The starting design is a nanobody set against a mostly helical face of a MafI family immunity protein from an unclassified Rhizobium. All structures here are computed, and every effect on binding is a judgment drawn from a prediction model's view of the interface, not a measurement.

Target: MTEIERKISLLAQSFSGKVEQCQIDFAIEYIRYGESRLAFETLCEYICEANADMNLEDFKLILSISYSGFELDPLILIYLAKLVRDVPNSPSA

Starting nanobody: QVQLVETGGGLVQPGGSLRLSCTASGFTSSILAITWYRQAPGKQRELVAVIVIRYGTTNYTDSVRGRFTISRDNTKNMVYLQMNSLKPEDTAVYYCNVGDPNSWGQGTQVTVSS

Predicted starting complex, target first:
Amino acid sequence: MTEIERKISLLAQSFSGKVEQCQIDFAIEYIRYGESRLAFETLCEYICEANADMNLEDFKLILSISYSGFELDPLILIYLAKLVRDVPNSPSA
Amino acid sequence: QVQLVETGGGLVQPGGSLRLSCTASGFTSSILAITWYRQAPGKQRELVAVIVIRYGTTNYTDSVRGRFTISRDNTKNMVYLQMNSLKPEDTAVYYCNVGDPNSWGQGTQVTVSS
Repeated sequence: MTEIERKISLLAQSFSGKVEQCQIDFAIEYIRYGESRLAFETLCEYICEANADMNLEDFKLILSISYSGFELDPLILIYLAKLVRDVPNSPSA
Repeated sequence: QVQLVETGGGLVQPGGSLRLSCTASGFTSSILAITWYRQAPGKQRELVAVIVIRYGTTNYTDSVRGRFTISRDNTKNMVYLQMNSLKPEDTAVYYCNVGDPNSWGQGTQVTVSS
């Protein structure tokens, strides 16, 4: 199991209960067939369709996967960013 | 609702060929990939072949690699699965899918008689 595949699996676990499990399982199955990019993109689409709230760590994980070579459509990234519900304490504020 | 229609199945002898066709309509969002699955009696549905639309790349389960070819007709809204060197173990109902595990067509039966 590669590092990027591990990250995609971790991301999938974070959305258990927020995205239909059948959708998560469907997307993750692509990894077994050498289609990890498709797995990641599909999972992100399901997160958007469900309007599933996420914390900042989930979004950082998405960015980490995307910048590792599975670049997401910028419009999808913008949409996902709007789902972040964490309000961290800002040192500059 | 997505409408999926699979055609081209039939009864064929071992070593024979079939070409399956998939048409999809009624969808309103972009499609990331079109995938063929198959389900034999008493088995779970398994991925056979995928074409990733954005990149034009294809992939296959190991048992069909080199024998099956997924392709897309750019001028029609159709995807094909060319199946060559068919074996009895390829006997199954074949389904296409456009990235939604909750939307399946009726499938098309492929029977390879020994």

Residues are numbered sequentially along each chain, not by an antibody scheme. The target's Phe26 is surrounded by the binder's framework residues Tyr37 and Trp104 and its CDR3 residues Asn97 and Pro101. Nearby, binder Leu47 lies against target Tyr30 and Tyr33, and the backbone of binder Gly99 hydrogen-bonds to target Tyr46. In CDR1, Leu32 meets the target's Glu41, Thr42 and Glu45, while Ala33 covers its Leu38. CDR2 supplies hydrogen bonds, from Tyr55 to target Arg37 and Glu41, and from Asn59 to target Glu35 and the backbone of Tyr33. Each step is compared with the template, meaning the best design so far.

The first step, S29N+P101L, is predicted to be severely damaging. Ser29 in CDR1 has no stable partner, whereas Pro101 nestles against target Cys22, Gln23 and Phe26. With both replaced, the model cannot place the binder reliably. Losing the compact proline ring, which also restrains the loop's backbone, is a plausible cause, but the two substitutions cannot be judged separately.

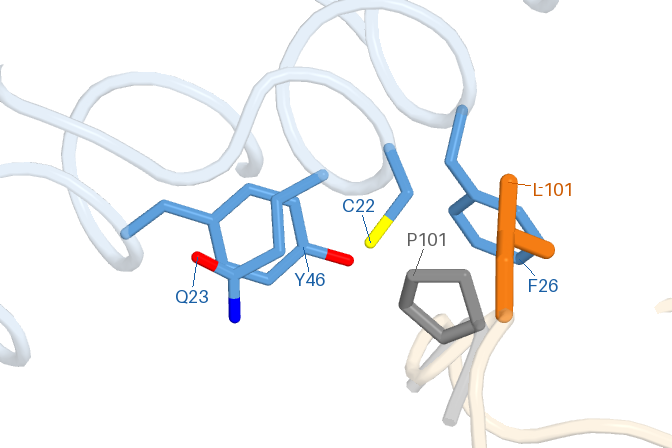
P101L, laid onto the earlier pose, with the old side chain in gray, the new one in orange and target Cys22, Gln23, Phe26 and Tyr46 in blue. Throughout, dashed lines are the polar contacts of just the one model drawn; the text goes by what most predictions agree on, which may be fewer bonds.

R54E, in CDR2, ranks far worse. Arg54 only grazes target Asp73, and the glutamate variant has no dependable docking position. Reversing the charge may create repulsion near an acidic surface, though there are no reliable new contacts to check this against.

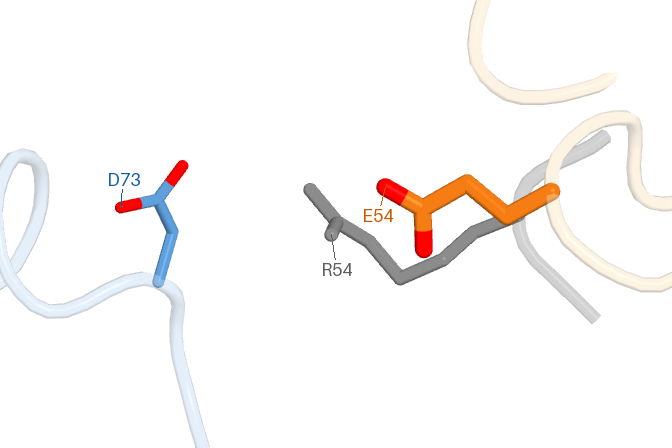
R54E, laid onto the earlier pose, with target Asp73.

V50I+P101R is much less likely to bind, by the model. Val50 in CDR2 lightly touches target Glu35 and Leu38, and isoleucine adds bulk there, while arginine brings a long, charged chain to the proline's site beside target Phe26. Again no trustworthy arrangement emerges. Either substitution could be responsible, and the starting design remains the template.

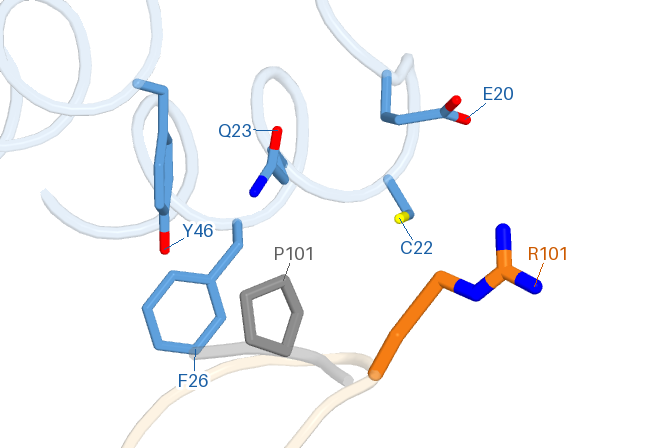
P101R with target Glu20, Cys22, Gln23, Phe26 and Tyr46.

D100Y, in CDR3, is predicted to boost binding. Asp100 brushes target Phe26 and Tyr46, yet the tyrosine finds no lasting contact, and binder Asn102 loses a hydrogen bond to target Glu20. The contacts therefore do not explain the gain, although removing a negative charge near an acidic target may help. Tyr100 enters the template.

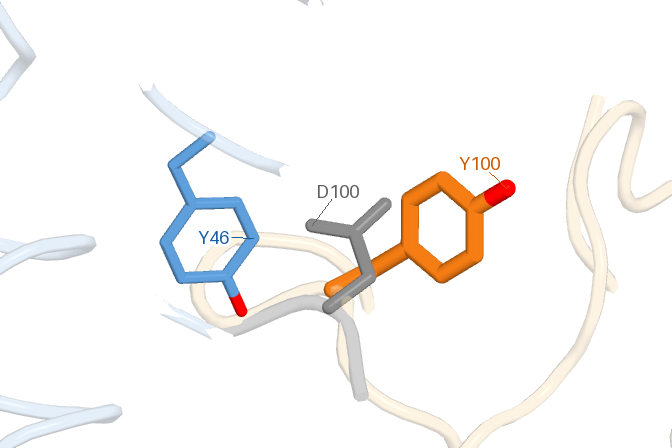
D100Y with target Tyr46.

V52H outperforms the new template in silico. This CDR2 position trades valine's nonpolar contact with target Leu38 for a hydrogen bond from histidine to target Glu35. Binder Val50 now also rests against Glu35, and binder Leu47 gains a backbone hydrogen bond to target Tyr33, while binder Asn97 eases away from target Phe26. A hydrogen-bond donor seems well suited to the carboxylate on this target loop. His52 is carried forward.

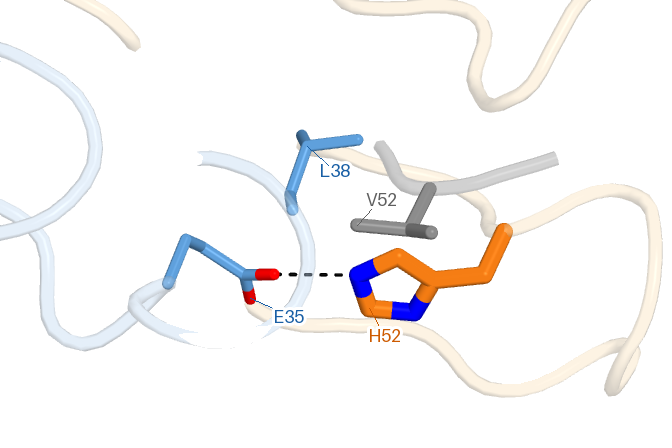
V52H with target Glu35 and Leu38.

S30R, in CDR1, is predicted to be tolerated, with no real change in rank. Serine makes no consistent contact, whereas arginine forms salt bridges with target Glu45 and Asp73 and leans on Ile76. Exposed salt bridges often return little once the charges shed water and a flexible chain is pinned down, which may be the case here. The template keeps Ser30.

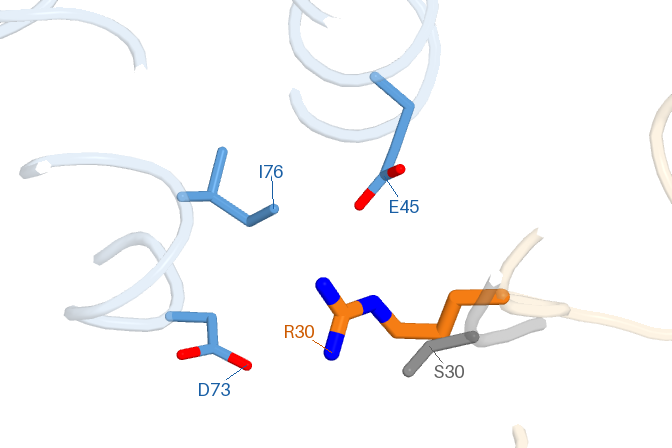
S30R with target Glu45, Asp73 and Ile76.

L32H is predicted to diminish binding. In the template, this CDR1 leucine spans Leu38, Glu41 and Thr42 along a target helix, but histidine keeps only the contact with Glu41. A flat, polar ring probably fits that surface less well than a branched hydrocarbon, and Leu32 stays.

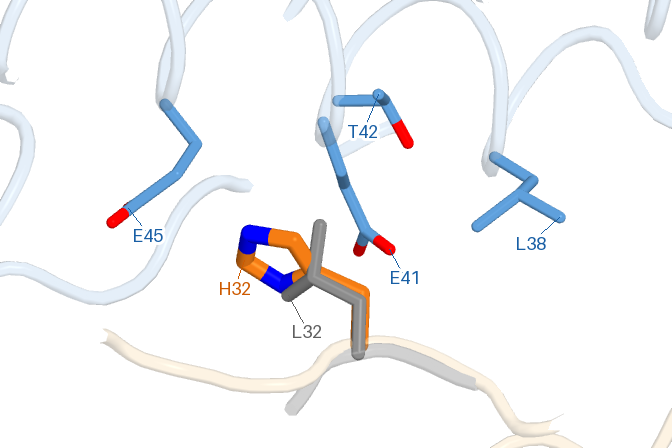
L32H with target Leu38, Glu41, Thr42 and Glu45.

S30R+Y55D is predicted to be advantageous. Unlike serine, Arg30 reaches target Glu45 and Ile76, forming a salt bridge with the glutamate. In CDR2, Asp55 gives up the tyrosine's packing and hydrogen bond with target Arg37 and finds no regular partner. Meanwhile binder Tyr100 settles against target Tyr46 and Glu49. Since S30R alone is neutral on the same template, the gain appears to need Y55D, either by itself or together with the arginine. Both join the template.

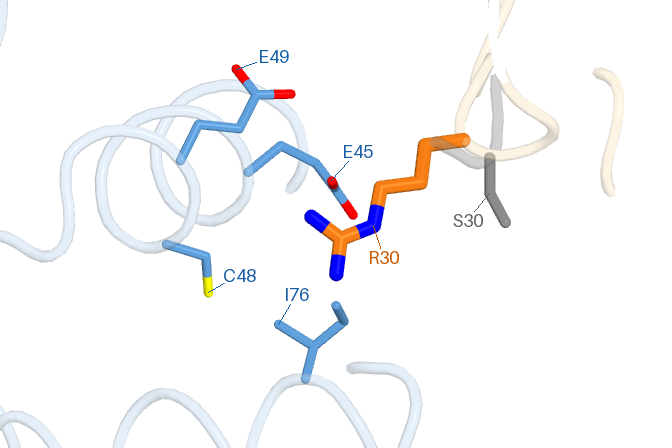
S30R with target Glu45, Cys48, Glu49 and Ile76.

P101S underperforms badly in silico. Where proline fits against target Cys22, Gln23 and Phe26, serine merely skims Phe26 and Tyr46. The loss spreads to the framework, as binder Tyr37 parts from target Phe26 and binder Leu47 from target Tyr30. This lone substitution suggests that the proline helps seat the surrounding interface as well as making its own contacts.

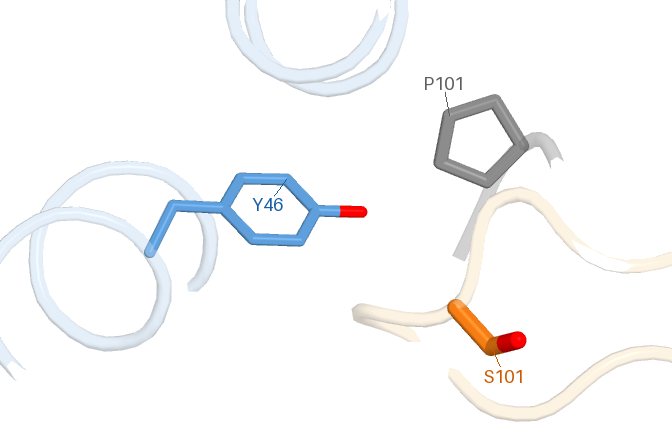
P101S, with the old binder laid onto the new pose, beside target Tyr46.

P101R on its own ranks worse than the template. Arginine retains contact with target Cys22 and Phe26 but loses Gln23. Its methylene groups may replace some of the proline's nonpolar surface, which would explain a smaller penalty than serine's, but they cannot reproduce the ring's shape or rigidity.

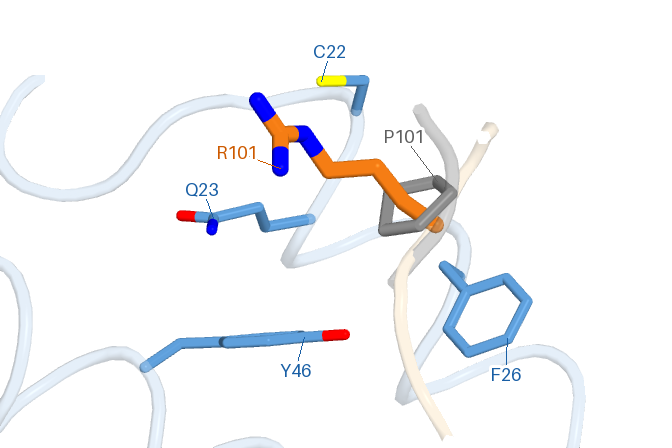
P101R with target Cys22, Gln23, Phe26 and Tyr46.

With G99Q, the design is less likely to bind, by the model. Glycine offers just its backbone hydrogen bond to target Tyr46. Glutamine hydrogen-bonds to target Tyr30 and Tyr46 and presses against Tyr30 and Thr42, and binder Asn102 gains contact with target Phe26. These additions do not explain the decline. Perhaps CDR3 needs a backbone shape or a close approach that glycine allows most easily.

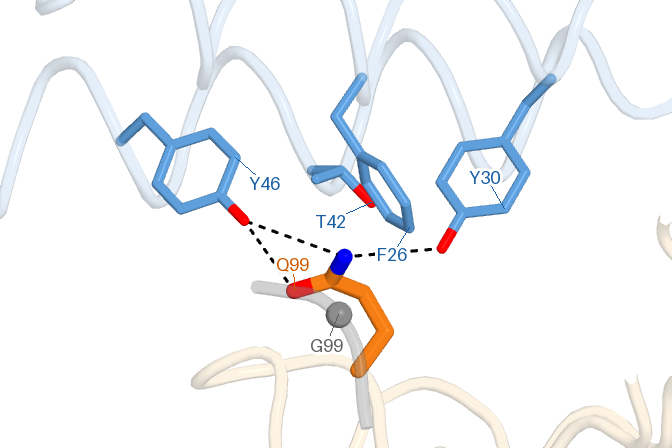
G99Q with target Phe26, Tyr30, Thr42 and Tyr46.

A33G ranks about level with the template. Without its methyl group, this CDR1 residue hardly reaches target Leu38, and binder Tyr100 no longer lies against target Tyr46 and Glu49. Those contacts appear dispensable in this setting, but with nothing gained, Ala33 remains.

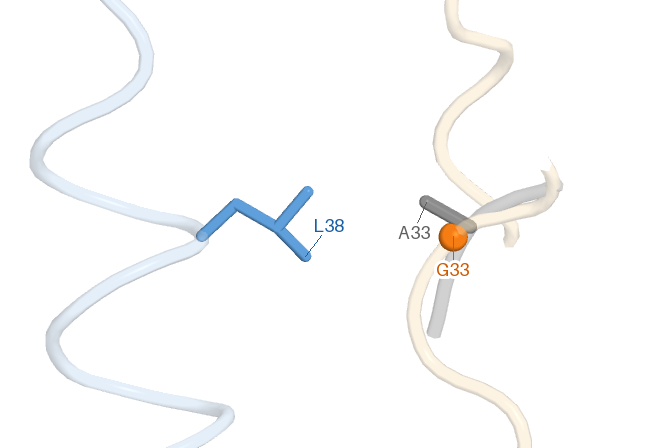
A33G with target Leu38.

Y100H is predicted to be neutral. By now Tyr100 lies against target Tyr46 and Glu49 and hydrogen-bonds to the latter, whereas histidine makes only glancing contact with target Phe26. That the exchange costs so little fits the idea that the earlier gain at this position comes mainly from removing aspartate. The template retains tyrosine.

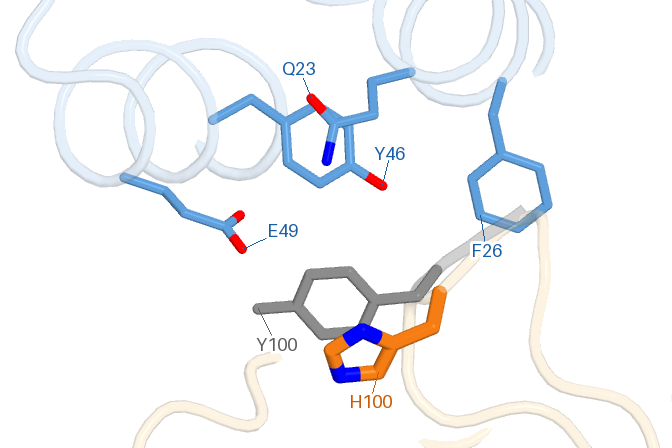
Y100H with target Gln23, Phe26, Tyr46 and Glu49.

N97R is predicted to diminish binding sharply. Both side chains make only marginal contact with target Phe26, but with arginine the whole binder shifts. Its Tyr37 leaves target Phe26, its Gly99 loses the hydrogen bond to target Tyr46, and its Tyr100 stops packing against target Glu49. The likely reading is that a long, charged residue at the base of CDR3 cannot fit without displacing its neighbors.

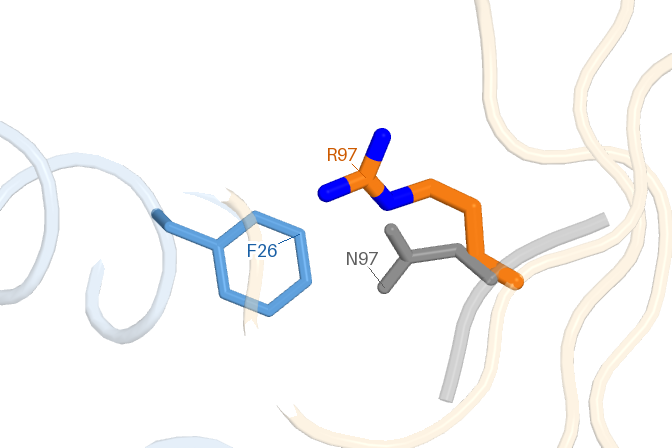
N97R with target Phe26.

G99E ranks far below the template. The backbone hydrogen bond to target Tyr46 gives way to a faint touch, and binder Tyr100 lifts off target Tyr46 and Glu49. Glutamate adds both bulk and a negative charge near the target's Glu45 and Glu49, so repulsion may be why it fares worse than the similarly sized glutamine.

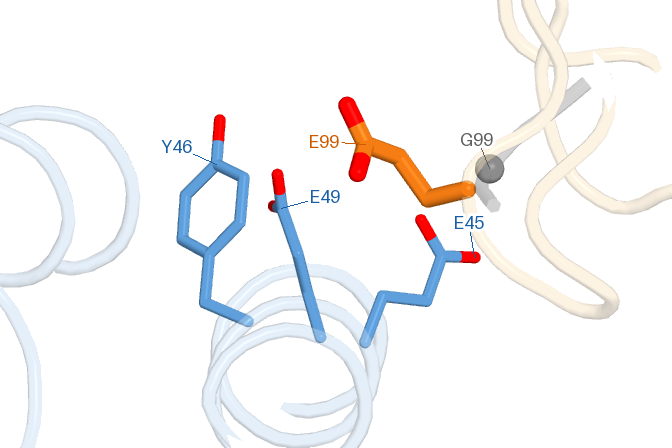
G99E, with the old binder laid onto the new pose, beside target Glu45, Tyr46 and Glu49.

G99A underperforms in silico. Alanine preserves the backbone hydrogen bond to target Tyr46 and adds contacts with target Phe26 and Tyr30, so the contacts give no clear reason. When even a methyl group is penalized, the likelier explanation lies in glycine's conformational freedom or its minimal size.

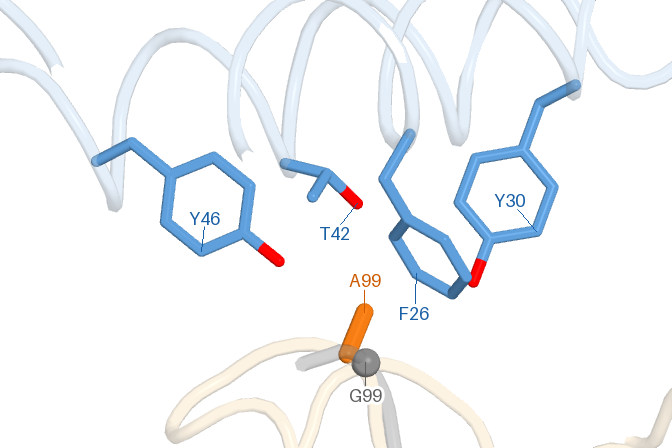
G99A with target Phe26, Tyr30, Thr42 and Tyr46.

R30L leaves predicted binding essentially unchanged. Leucine still lies against target Glu45, but lacks the arginine's salt bridge and its reach to target Ile76. This agrees with the neutral result for S30R alone and suggests that the charge pair contributes little. Arg30 stays in the template.

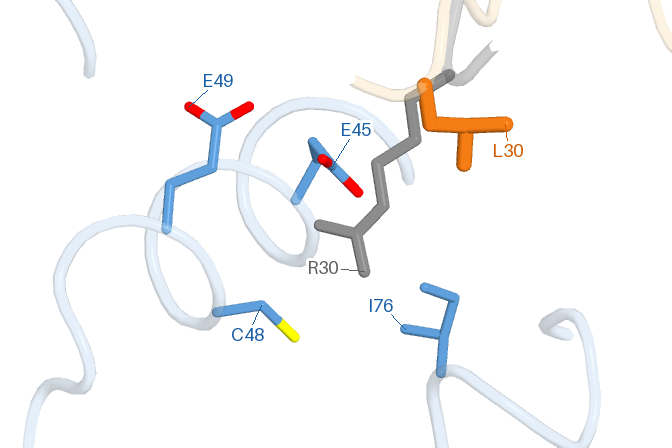
R30L with target Glu45, Cys48, Glu49 and Ile76.

A33V+H52E is predicted to be highly damaging. Valine meets target Leu38 as alanine does. Glu52, however, puts a negative charge beside target Glu35 in place of the histidine's hydrogen bond, and binder Val50 loses its contact with that same residue. Repulsion is the natural suspect, although a cost from the bulkier valine cannot be excluded.

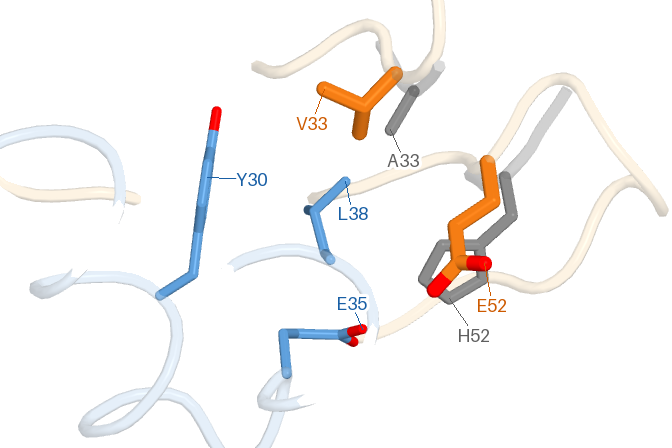
A33V+H52E with target Tyr30, Glu35 and Leu38.

G99R+P101L ranks much worse. Arg99 keeps the backbone hydrogen bond to target Tyr46 and adds salt bridges with target Glu45 and Glu49, while Leu101 touches target Cys22 and Phe26 but misses Gln23. The blame cannot be divided, but every single substitution tried at either position is unfavorable, and the new charge pairs apparently do not compensate.

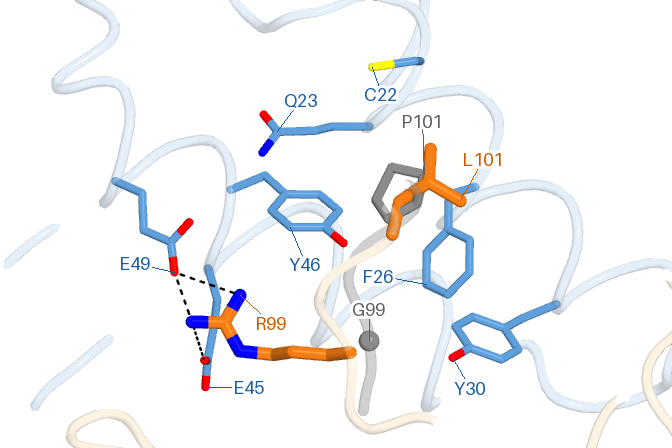
G99R+P101L with target Cys22, Gln23, Phe26, Tyr30, Glu45, Tyr46 and Glu49.

The best design overall is the template carrying S30R+V52H+Y55D+D100Y. It ranks far better than the starting nanobody, and its interface is predicted with confidence.

Final nanobody: QVQLVETGGGLVQPGGSLRLSCTASGFTSRILAITWYRQAPGKQRELVAVIHIRDGTTNYTDSVRGRFTISRDNTKNMVYLQMNSLKPEDTAVYYCNVGYPNSWGQGTQVTVSS

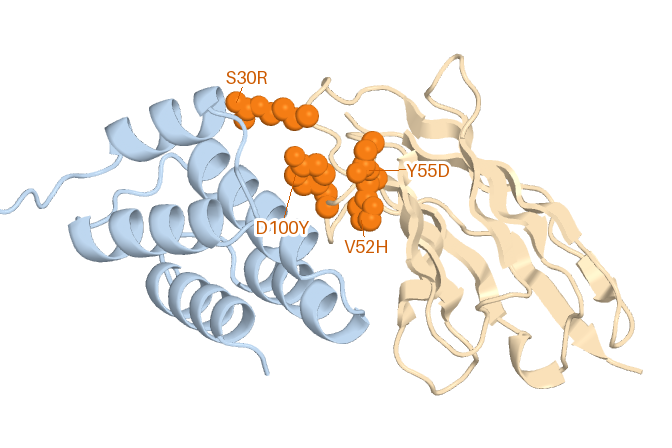
The whole final complex, with the target in pale blue, the binder in pale orange and the side chains that differ from the start as orange spheres.

Against this target, the predictions favor a binder that closes around Phe26 with its own Tyr37, Trp104 and Pro101, and that keeps Gly99 for a backbone hydrogen bond to target Tyr46. Proline and glycine outrank every replacement tried at their positions, even those that add contacts. Binder position 32 does better with leucine than histidine against target Leu38, Glu41 and Thr42, and position 52 does well with histidine, a hydrogen-bond partner for target Glu35. Binder Leu47 and Asn59 hold the region around target Tyr33, though they, like Tyr37 and Trp104, are untested by substitution.

The model allows more freedom elsewhere on the binder. Position 30 accepts serine, arginine or leucine in the settings tried, position 33 accepts alanine or glycine, and position 100 takes tyrosine or histidine in preference to aspartate. The changes to avoid are a long, charged side chain at 97, any side chain at 99, loss of the proline at 101, and glutamate at 54 or, probably, 52. That caution about negative charge applies near the target's acidic residues and is no general rule, since aspartate at binder position 55, alongside Arg30, is part of the design the predictions favor most.